The target is the F subunit of a bacterial vacuolar-type ATPase: MKFFAIGDETMVAGFNLVGVDGIVVEGADDALEALDKALNSKDVGIVIVSERIASQIQERIEEYTFTHTFPLIIEVPDRTGPVEGRTSIRDLVRSAVGFNV

The starting binder is an antibody Fv: VH: EVQLQQSGAELVRPGALVKLSCKASGFTFTDNFMHWVKQRPEQGLEWIGRINPKYGGTIYDPKFQGKASITADTSSNTAYLQLSSLTSEDTAVYYCAREGVDSLEGLLDYWGQGTSVTVSS VL: DIQMTQSPASLSVSVGETVTITCRASENINDFLAWYQQKQGKSPQLLVYAADNLADGVPSRFSGSGSGTQYSLKINSLQSEDFGNYYCQHGFILTPVTFGGGTKLEIK

Structure prediction before any mutation:
Amino acid sequence: MKFFAIGDETMVAGFNLVGVDGIVVEGADDALEALDKALNSKDVGIVIVSERIASQIQERIEEYTFTHTFPLIIEVPDRTGPVEGRTSIRDLVRSAVGFNV
Amino acid sequence: EVQLQQSGAELVRPGALVKLSCKASGFTFTDNFMHWVKQRPEQGLEWIGRINPKYGGTIYDPKFQGKASITADTSSNTAYLQLSSLTSEDTAVYYCAREGVDSLEGLLDYWGQGTSVTVSS
Amino acid sequence: DIQMTQSPASLSVSVGETVTITCRASENINDFLAWYQQKQGKSPQLLVYAADNLADGVPSRFSGSGSGTQYSLKINSLQSEDFGNYYCQHGFILTPVTFGGGTKLEIK
Repeated sequence: MKFFAIGDETMVAGFNLVGVDGIVVEGADDALEALDKALNSKDVGIVIVSERIASQIQERIEEYTFTHTFPLIIEVPDRTGPVEGRTSIRDLVRSAVGFNV
Repeated sequence: EVQLQQSGAELVRPGALVKLSCKASGFTFTDNFMHWVKQRPEQGLEWIGRINPKYGGTIYDPKFQGKASITADTSSNTAYLQLSSLTSEDTAVYYCAREGVDSLEGLLDYWGQGTSVTVSS
Repeated sequence: DIQMTQSPASLSVSVGETVTITCRASENINDFLAWYQQKQGKSPQLLVYAADNLADGVPSRFSGSGSGTQYSLKINSLQSEDFGNYYCQHGFILTPVTFGGGTKLEIK
């Protein structure tokens, strides 16, 4: 289990279809709890956060990324997902590690 | 060594209010969700709810909305369960339990010894 | 709402026998399933997490298995200290915890 998604229902449902676990969150409070839990899990290497949710918890994300290399946190548009045909898990990994498409 | 020390047995009257405590030691209290579980005599386990001591957020089973209130005091490393408007249905042993931090599954890896609450007229 | 159906509700067995307890989830729970043992008059103790991982100090005669909606706890060569109650539990980050109804394991 290497990926975990945090976002709205559509995003999470899309990632669930390709075997990526996730949690639907509504605002900053449940997003902070979800993020901290995912970042402490030994099974998660990449946390995918919708841009809307990420903007609400940006201070915590910045604090984490300045002090840690893994898990990686990547931010995606709220409607991003394999179901929509615009993003693959491979594309997300390339984006997170800085490889060109 | 992780320990959860719960307060002593309570004998209370119907309609009263009781507040149970669970003092944690051996780990960083704010890193772990704390759960409360009810067990009536000769019955199974019923999840009441949990608190995140770091942010104060709580989640309850709907059956306990309005009955239970979970709080935490990070200065004393203590979680609390308050039960209001007690009836005979509240006669039970109440456990606190710690949720482990290294998985996504809501694992209750350490349990307190339980607090017996008896509601009698 | 995820429902956990645990069976059997009770078993009467002899020391040395092998027993299997099952737990069925109302939907796929992705191996987010734990097993607990509660001996008479004691608090529950974790036996198995993530469907098939033994907790520290748990004897190897215990094993968990399953996937999707169906999970099992197996006890090989039952010992006298194994009698008591067993519960399955599902939990997933930030969502409510759900326990199975329990299985009472008694000496025949």

Binder residues are marked HC (heavy chain) or LC (light chain) and numbered sequentially along each chain; unmarked residues are the target's. Every structure and outcome here is computed rather than measured.

The site centers on a helical face bearing acidic D29, D30, E33 and D36, along with A34, K37 and A38. Beside it lie F4, G22 and I23 in strands, and D21, S41, K42 and V44 in loops. CDR-H2 meets the acidic side, CDR-H3 runs past K37, and CDR-L3 lies between helix and strands.

## Candidate 1

HC Y55→W and HC G100→D come together. The tyrosine, in CDR-H2, packs against L32, E33 and D36 and hydrogen-bonds to D36; the glycine, in CDR-H3, bonds to K37 through its backbone. The candidate scores far below the starting design, with no reliable pose. Losing the hydroxyl or adding charge to CDR-H3 could each be responsible.

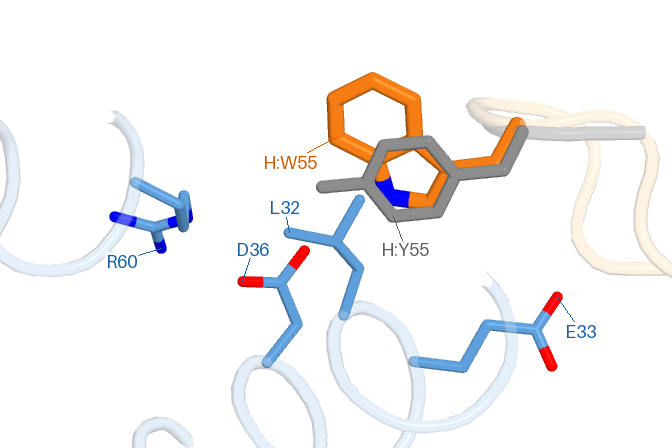
HC Y55→W overlaid on the earlier pose near L32, E33, D36 and R60, with the old side chain gray, the new one orange and target residues blue. In every panel, a dashed line is a polar contact in that particular model; only those that persist from model to model count as bonds in the text.

## Candidate 2

LC I93→V shortens a CDR-L3 side chain resting on F4, A34 and K37. The modelled interaction gets stronger, and this becomes the best design so far. Valine keeps those partners and adds I23, while HC E105 gains a backbone hydrogen bond to K37. The smaller branched residue may let the loop settle closer.

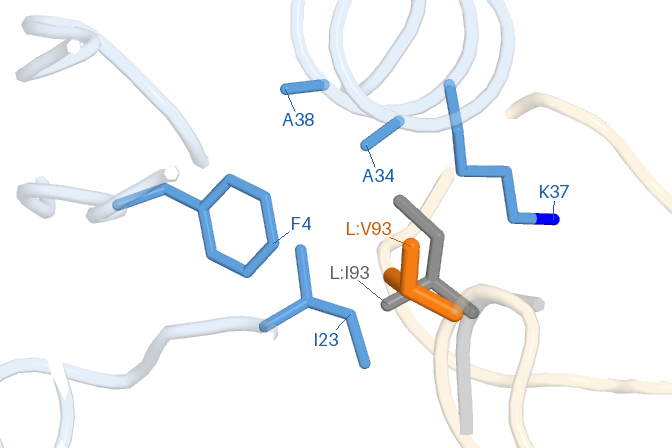
LC I93→V among F4, I23, A34 and K37.

## Candidate 3

HC G100→W puts a bulky ring on the glycine whose backbone bonds to K37. Predicted binding is much weaker, and no convincing pose emerges. Tryptophan may distort the loop that presents this backbone.

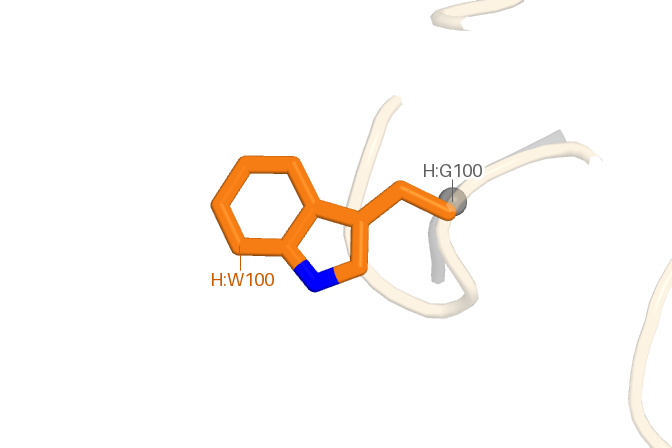
HC G100→W overlaid on the earlier pose, with no target residue close enough to show.

## Candidate 4

HC Y55→Q replaces the ring on L32 and E33 and its bond to D36, while LC F32→D replaces a CDR-L1 ring lying against D21. The pair scores far below the best design so far and leaves the pose uncertain. Lost aromatic packing and an acid placed near D21 are both plausible causes.

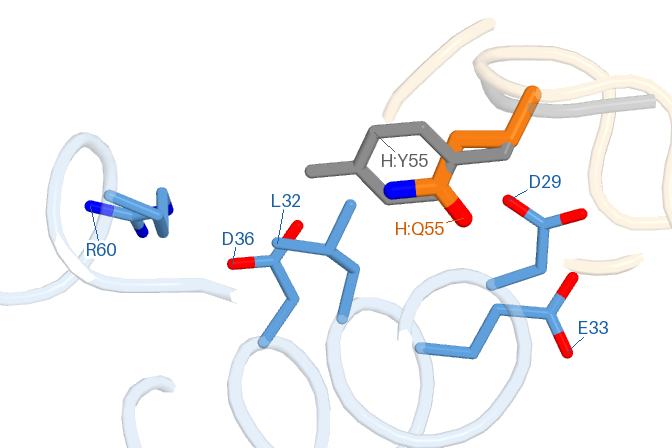
HC Y55→Q overlaid on the earlier pose near L32, E33 and D36.

## Candidate 5

HC Y55→N alone alters the tyrosine that touches L32, E33 and D36. The modelled interaction gets much weaker, without a dependable pose. Asparagine can donate a hydrogen bond, but probably lacks the reach and flat surface that tyrosine offers this helix.

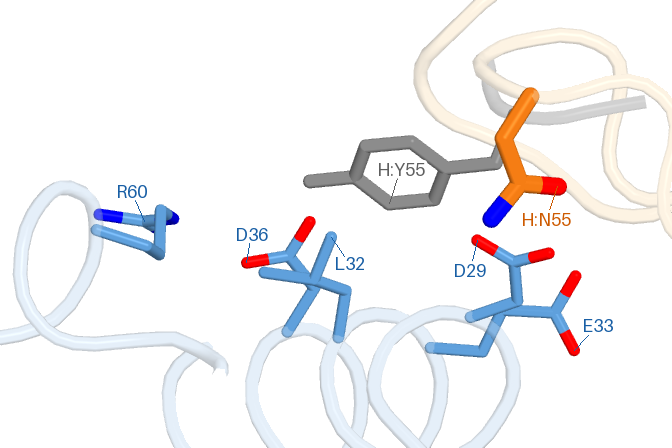
HC Y55→N overlaid on the earlier pose near L32, E33 and D36.

## Candidate 6

HC G100→A adds a methyl group where the backbone bonds to K37, and LC L94→I reshapes a CDR-L3 side chain on D30, E33 and A34. The candidate is predicted to bind more tightly, and both changes carry forward. Alanine preserves the bond, and isoleucine extends the packing to I23. A steadier loop or a closer nonpolar fit could explain the gain.

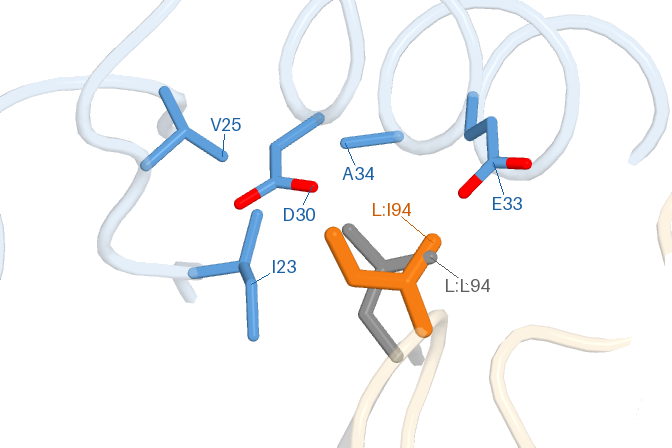
LC L94→I beside I23, D30, E33 and A34.

## Candidate 7

HC R50→H replaces the CDR-H2 arginine that forms a salt bridge with E33. It scores far below the best design so far. Histidine makes no lasting target contact. New contacts appear elsewhere, including HC N52 with D36, but HC A100 and HC S103 lose their backbone bonds to K37. Shorter and mostly neutral, histidine probably cannot anchor E33.

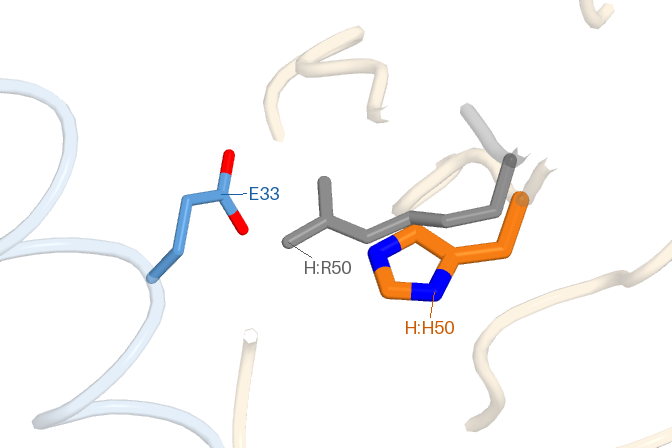
HC R50→H near E33.

## Candidate 8

LC N30→K changes a CDR-L1 residue that grazes D21, and LC I94→V trims the side chain on I23, D30, E33 and A34. Predicted binding becomes much weaker. Lysine does pair with D21, but the pose shifts, valine retains only E33, and HC L104 loses A38 and V44. The new salt bridge apparently fails to offset the lost packing, though either change could drive the shift.

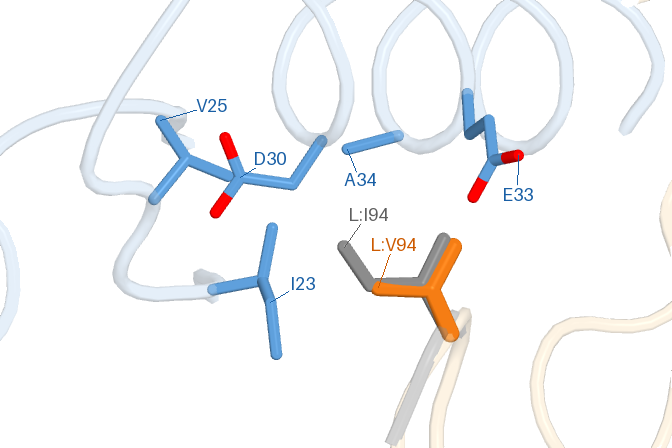
LC I94→V near I23, D30, E33 and A34.

## Candidate 9

HC Y55→H substitutes a smaller ring for the tyrosine, which in the best design so far packs against E33. The modelled interaction gets far weaker. Histidine finds no consistent partner, and a close approach between positive HC K54 and R60 disappears without rescuing the design. An aromatic ring alone seems insufficient; its size probably matters.

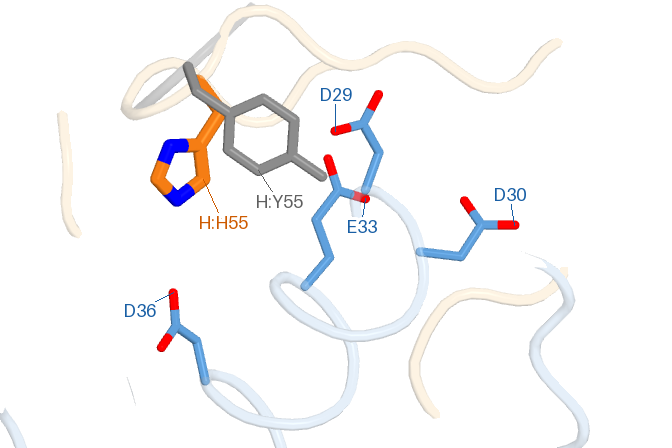
HC Y55→H near D29, D30, E33 and D36.

## Candidate 10

HC V101→S changes a CDR-H3 residue that only brushes K37, N40 and S41. The candidate scores above the best design so far and replaces it. Serine touches the same residues just as lightly, and LC F32 loses its packing on D21, so the contacts do not explain the gain. A small polar group may simply suit these polar surroundings.

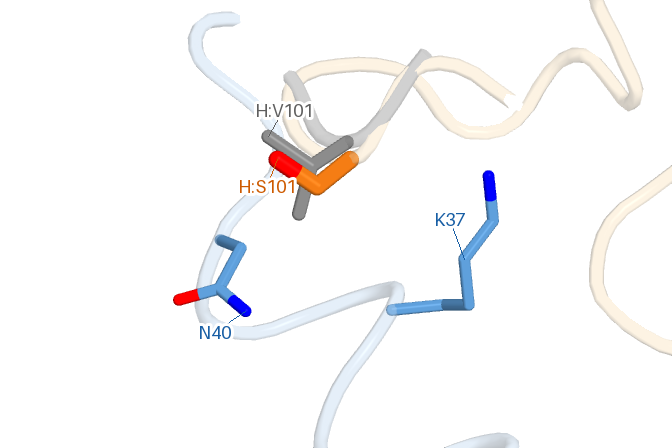
HC V101→S near K37 and N40.

## Candidate 11

LC V93→L alters the residue on F4, I23, A34 and K37, while LC I94→A cuts back its neighbor on D30, E33 and A34. The pair is predicted to bind far more weakly, with no trustworthy pose. Leucine may crowd the first position, or alanine may leave a gap at the second.

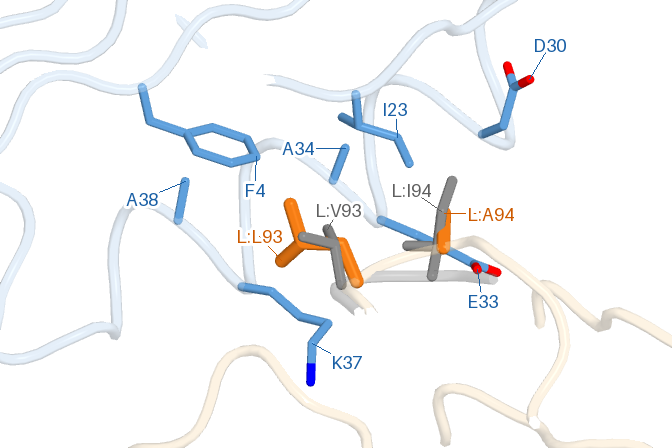
LC V93→L and LC I94→A near F4, I23, E33, A34 and K37.

## Candidate 12

HC G57→K adds a long positive side chain where CDR-H2 skims E33, and HC S103→T adds a methyl group to a CDR-H3 residue whose backbone bonds to K37. The modelled interaction gets stronger, and both changes are kept. Lysine packs along D29 and E33 and forms salt bridges with D29 and D30; threonine preserves the backbone bond. Charge pairing is the likelier explanation, although neither change is tested alone.

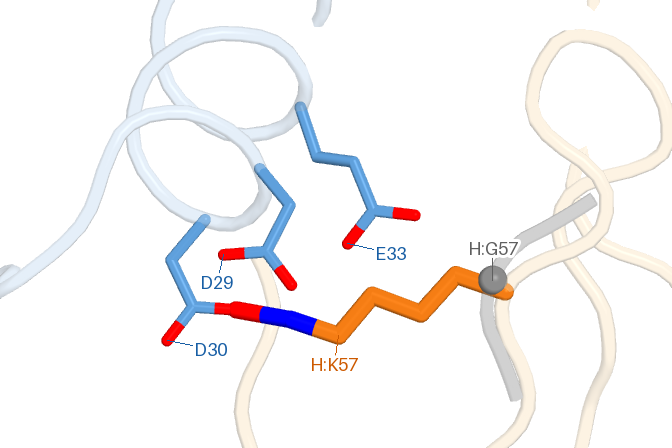
HC G57→K beside D29, D30 and E33.

## Candidate 13

HC R50→S removes the arginine paired with E33, and LC T95→S shrinks a CDR-L3 residue in faint contact with I23. The result scores far below the best design so far. Neither serine holds a target contact, the binder shifts, and HC K57 loses its salt bridge to D29. Given candidate 7, the missing arginine is the main suspect.

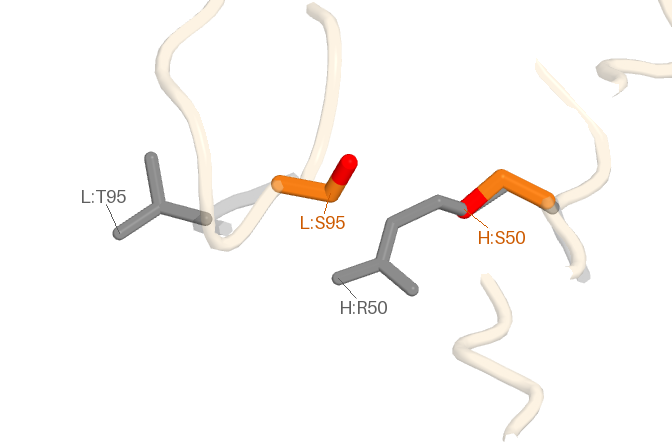
HC R50→S and LC T95→S, with the old binder overlaid on the new pose and no target residue close enough to show.

## Candidate 14

HC K57→Y replaces the lysine paired with D29 and D30, and HC E99→D shortens the CDR-H3 acid paired with K37. Predicted binding is much weaker. The pose moves, neither new residue engages the target steadily, and HC N52 loses its bond to E33. Tyrosine lacks the charge and aspartate may lack the reach; either could unseat the helix.

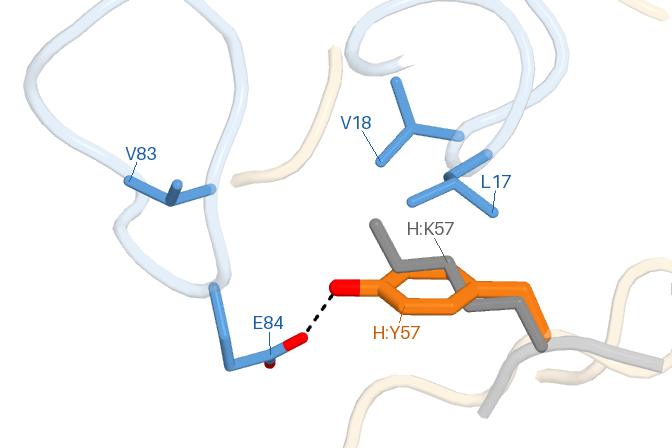
HC K57→Y, with the old binder overlaid on the new pose, near L17, V18, V83 and E84.

## Candidate 15

HC Y55→H alters the ring touching L32, E33 and D36, alongside LC F92→N, which alters the CDR-L3 ring on F4, G22 and I23. The modelled interaction gets far weaker, and the pose is unresolved. The histidine is already costly alone, so the effect of making the strand contact polar remains unclear.

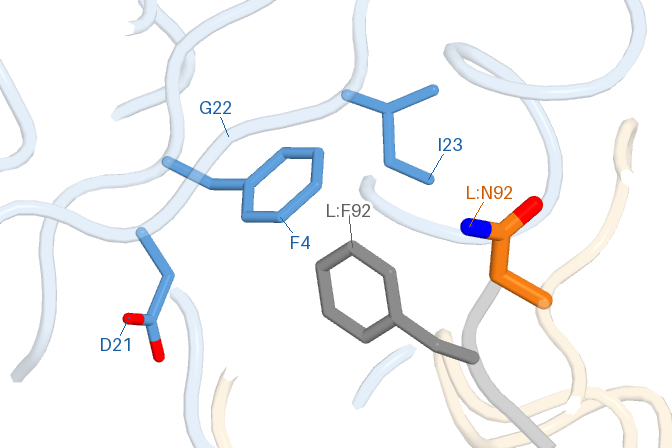
LC F92→N near F4, D21, G22 and I23.

## Candidate 16

LC V93→I and LC I94→L restore the starting residues, replacing valine on F4, A34 and K37 and isoleucine on I23, D30, E33 and A34. The candidate is predicted to bind more weakly, though less drastically than the other setbacks. LC I93 touches I23, but LC L94 loses I23 and D30, and HC K57 lets go of D29. Small differences in branching seem to affect how the whole binder sits.

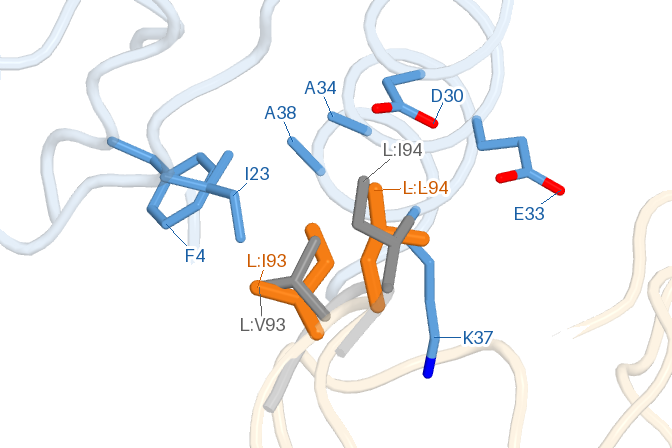
LC V93→I and LC I94→L among F4, I23, D30, E33, A34 and K37.

## Candidate 17

HC L104→D puts an acid in place of the CDR-H3 leucine on F4, A38, S41 and V44, while LC F32→L replaces the ring against D21. The pair scores far below the best design so far and yields no credible pose. Burying charge in a largely nonpolar patch is probably costly, though the LC change may contribute.

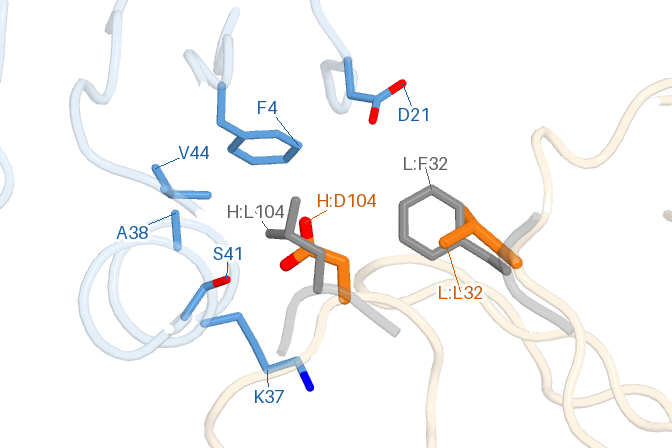
HC L104→D and LC F32→L overlaid on the earlier pose near F4, D21, A38 and V44.

## Candidate 18

HC S101→N enlarges the residue brushing K37, N40 and S41, and HC L104→W enlarges the one on F4, A38, S41 and V44. The modelled interaction gets much weaker. Asparagine stays peripheral, and tryptophan keeps leucine's partners and adds K37, but HC F33 and HC E105 both lose contact with K37. The extra bulk may disturb the arrangement around that lysine.

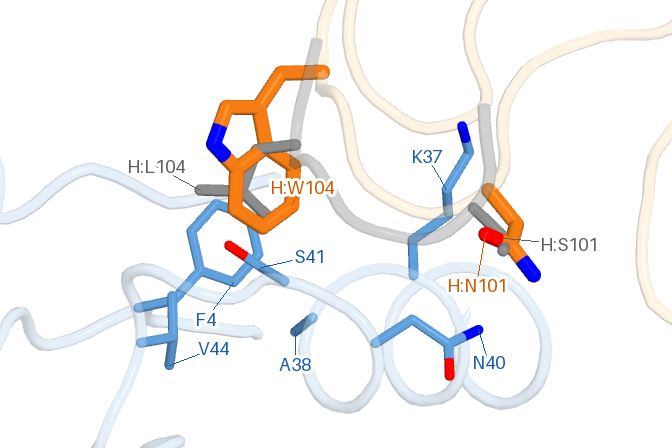
HC L104→W and HC S101→N near F4, K37, A38, N40, S41 and V44.

## What the target wants

Candidate 12 is the best design overall, scoring far above the start with a confidently predicted interface. It carries HC G57→K, HC G100→A, HC V101→S, HC S103→T, LC I93→V and LC L94→I.

Its sequence is: VH: EVQLQQSGAELVRPGALVKLSCKASGFTFTDNFMHWVKQRPEQGLEWIGRINPKYGKTIYDPKFQGKASITADTSSNTAYLQLSSLTSEDTAVYYCAREASDTLEGLLDYWGQGTSVTVSS VL: DIQMTQSPASLSVSVGETVTITCRASENINDFLAWYQQKQGKSPQLLVYAADNLADGVPSRFSGSGSGTQYSLKINSLQSEDFGNYYCQHGFVITPVTFGGGTKLEIK

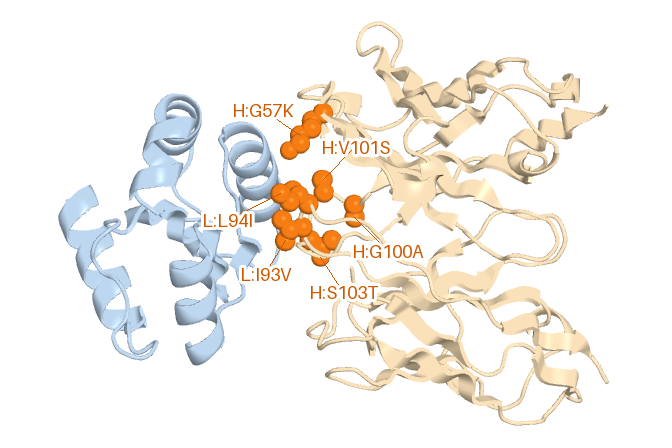
The final complex, with the target pale blue, the binder pale orange and the changed side chains as orange spheres.

Against the acidic helix, the predictions favor long positive side chains: HC R50 for E33 and HC K57 for D29 and D30, with HC K54 pairing with D36. They also favor tyrosine at HC 55, where no replacement tried holds up.

K37 is held by the acid HC E99, the ring of HC F33 and backbone bonds from CDR-H3, while HC D102 engages K42. Small residues suit this loop, with alanine at HC 100 and serine at HC 101.

The nonpolar surface around F4, I23, A34 and V44 favors closely fitted hydrophobic residues: LC F92, LC V93, LC I94 and HC L104. Several of these preferences rest on paired changes and are therefore tentative. Overall, the predictions argue against shortening the charged anchors, crowding CDR-H3, putting charge on the nonpolar patch, or accepting a new contact at the expense of established packing.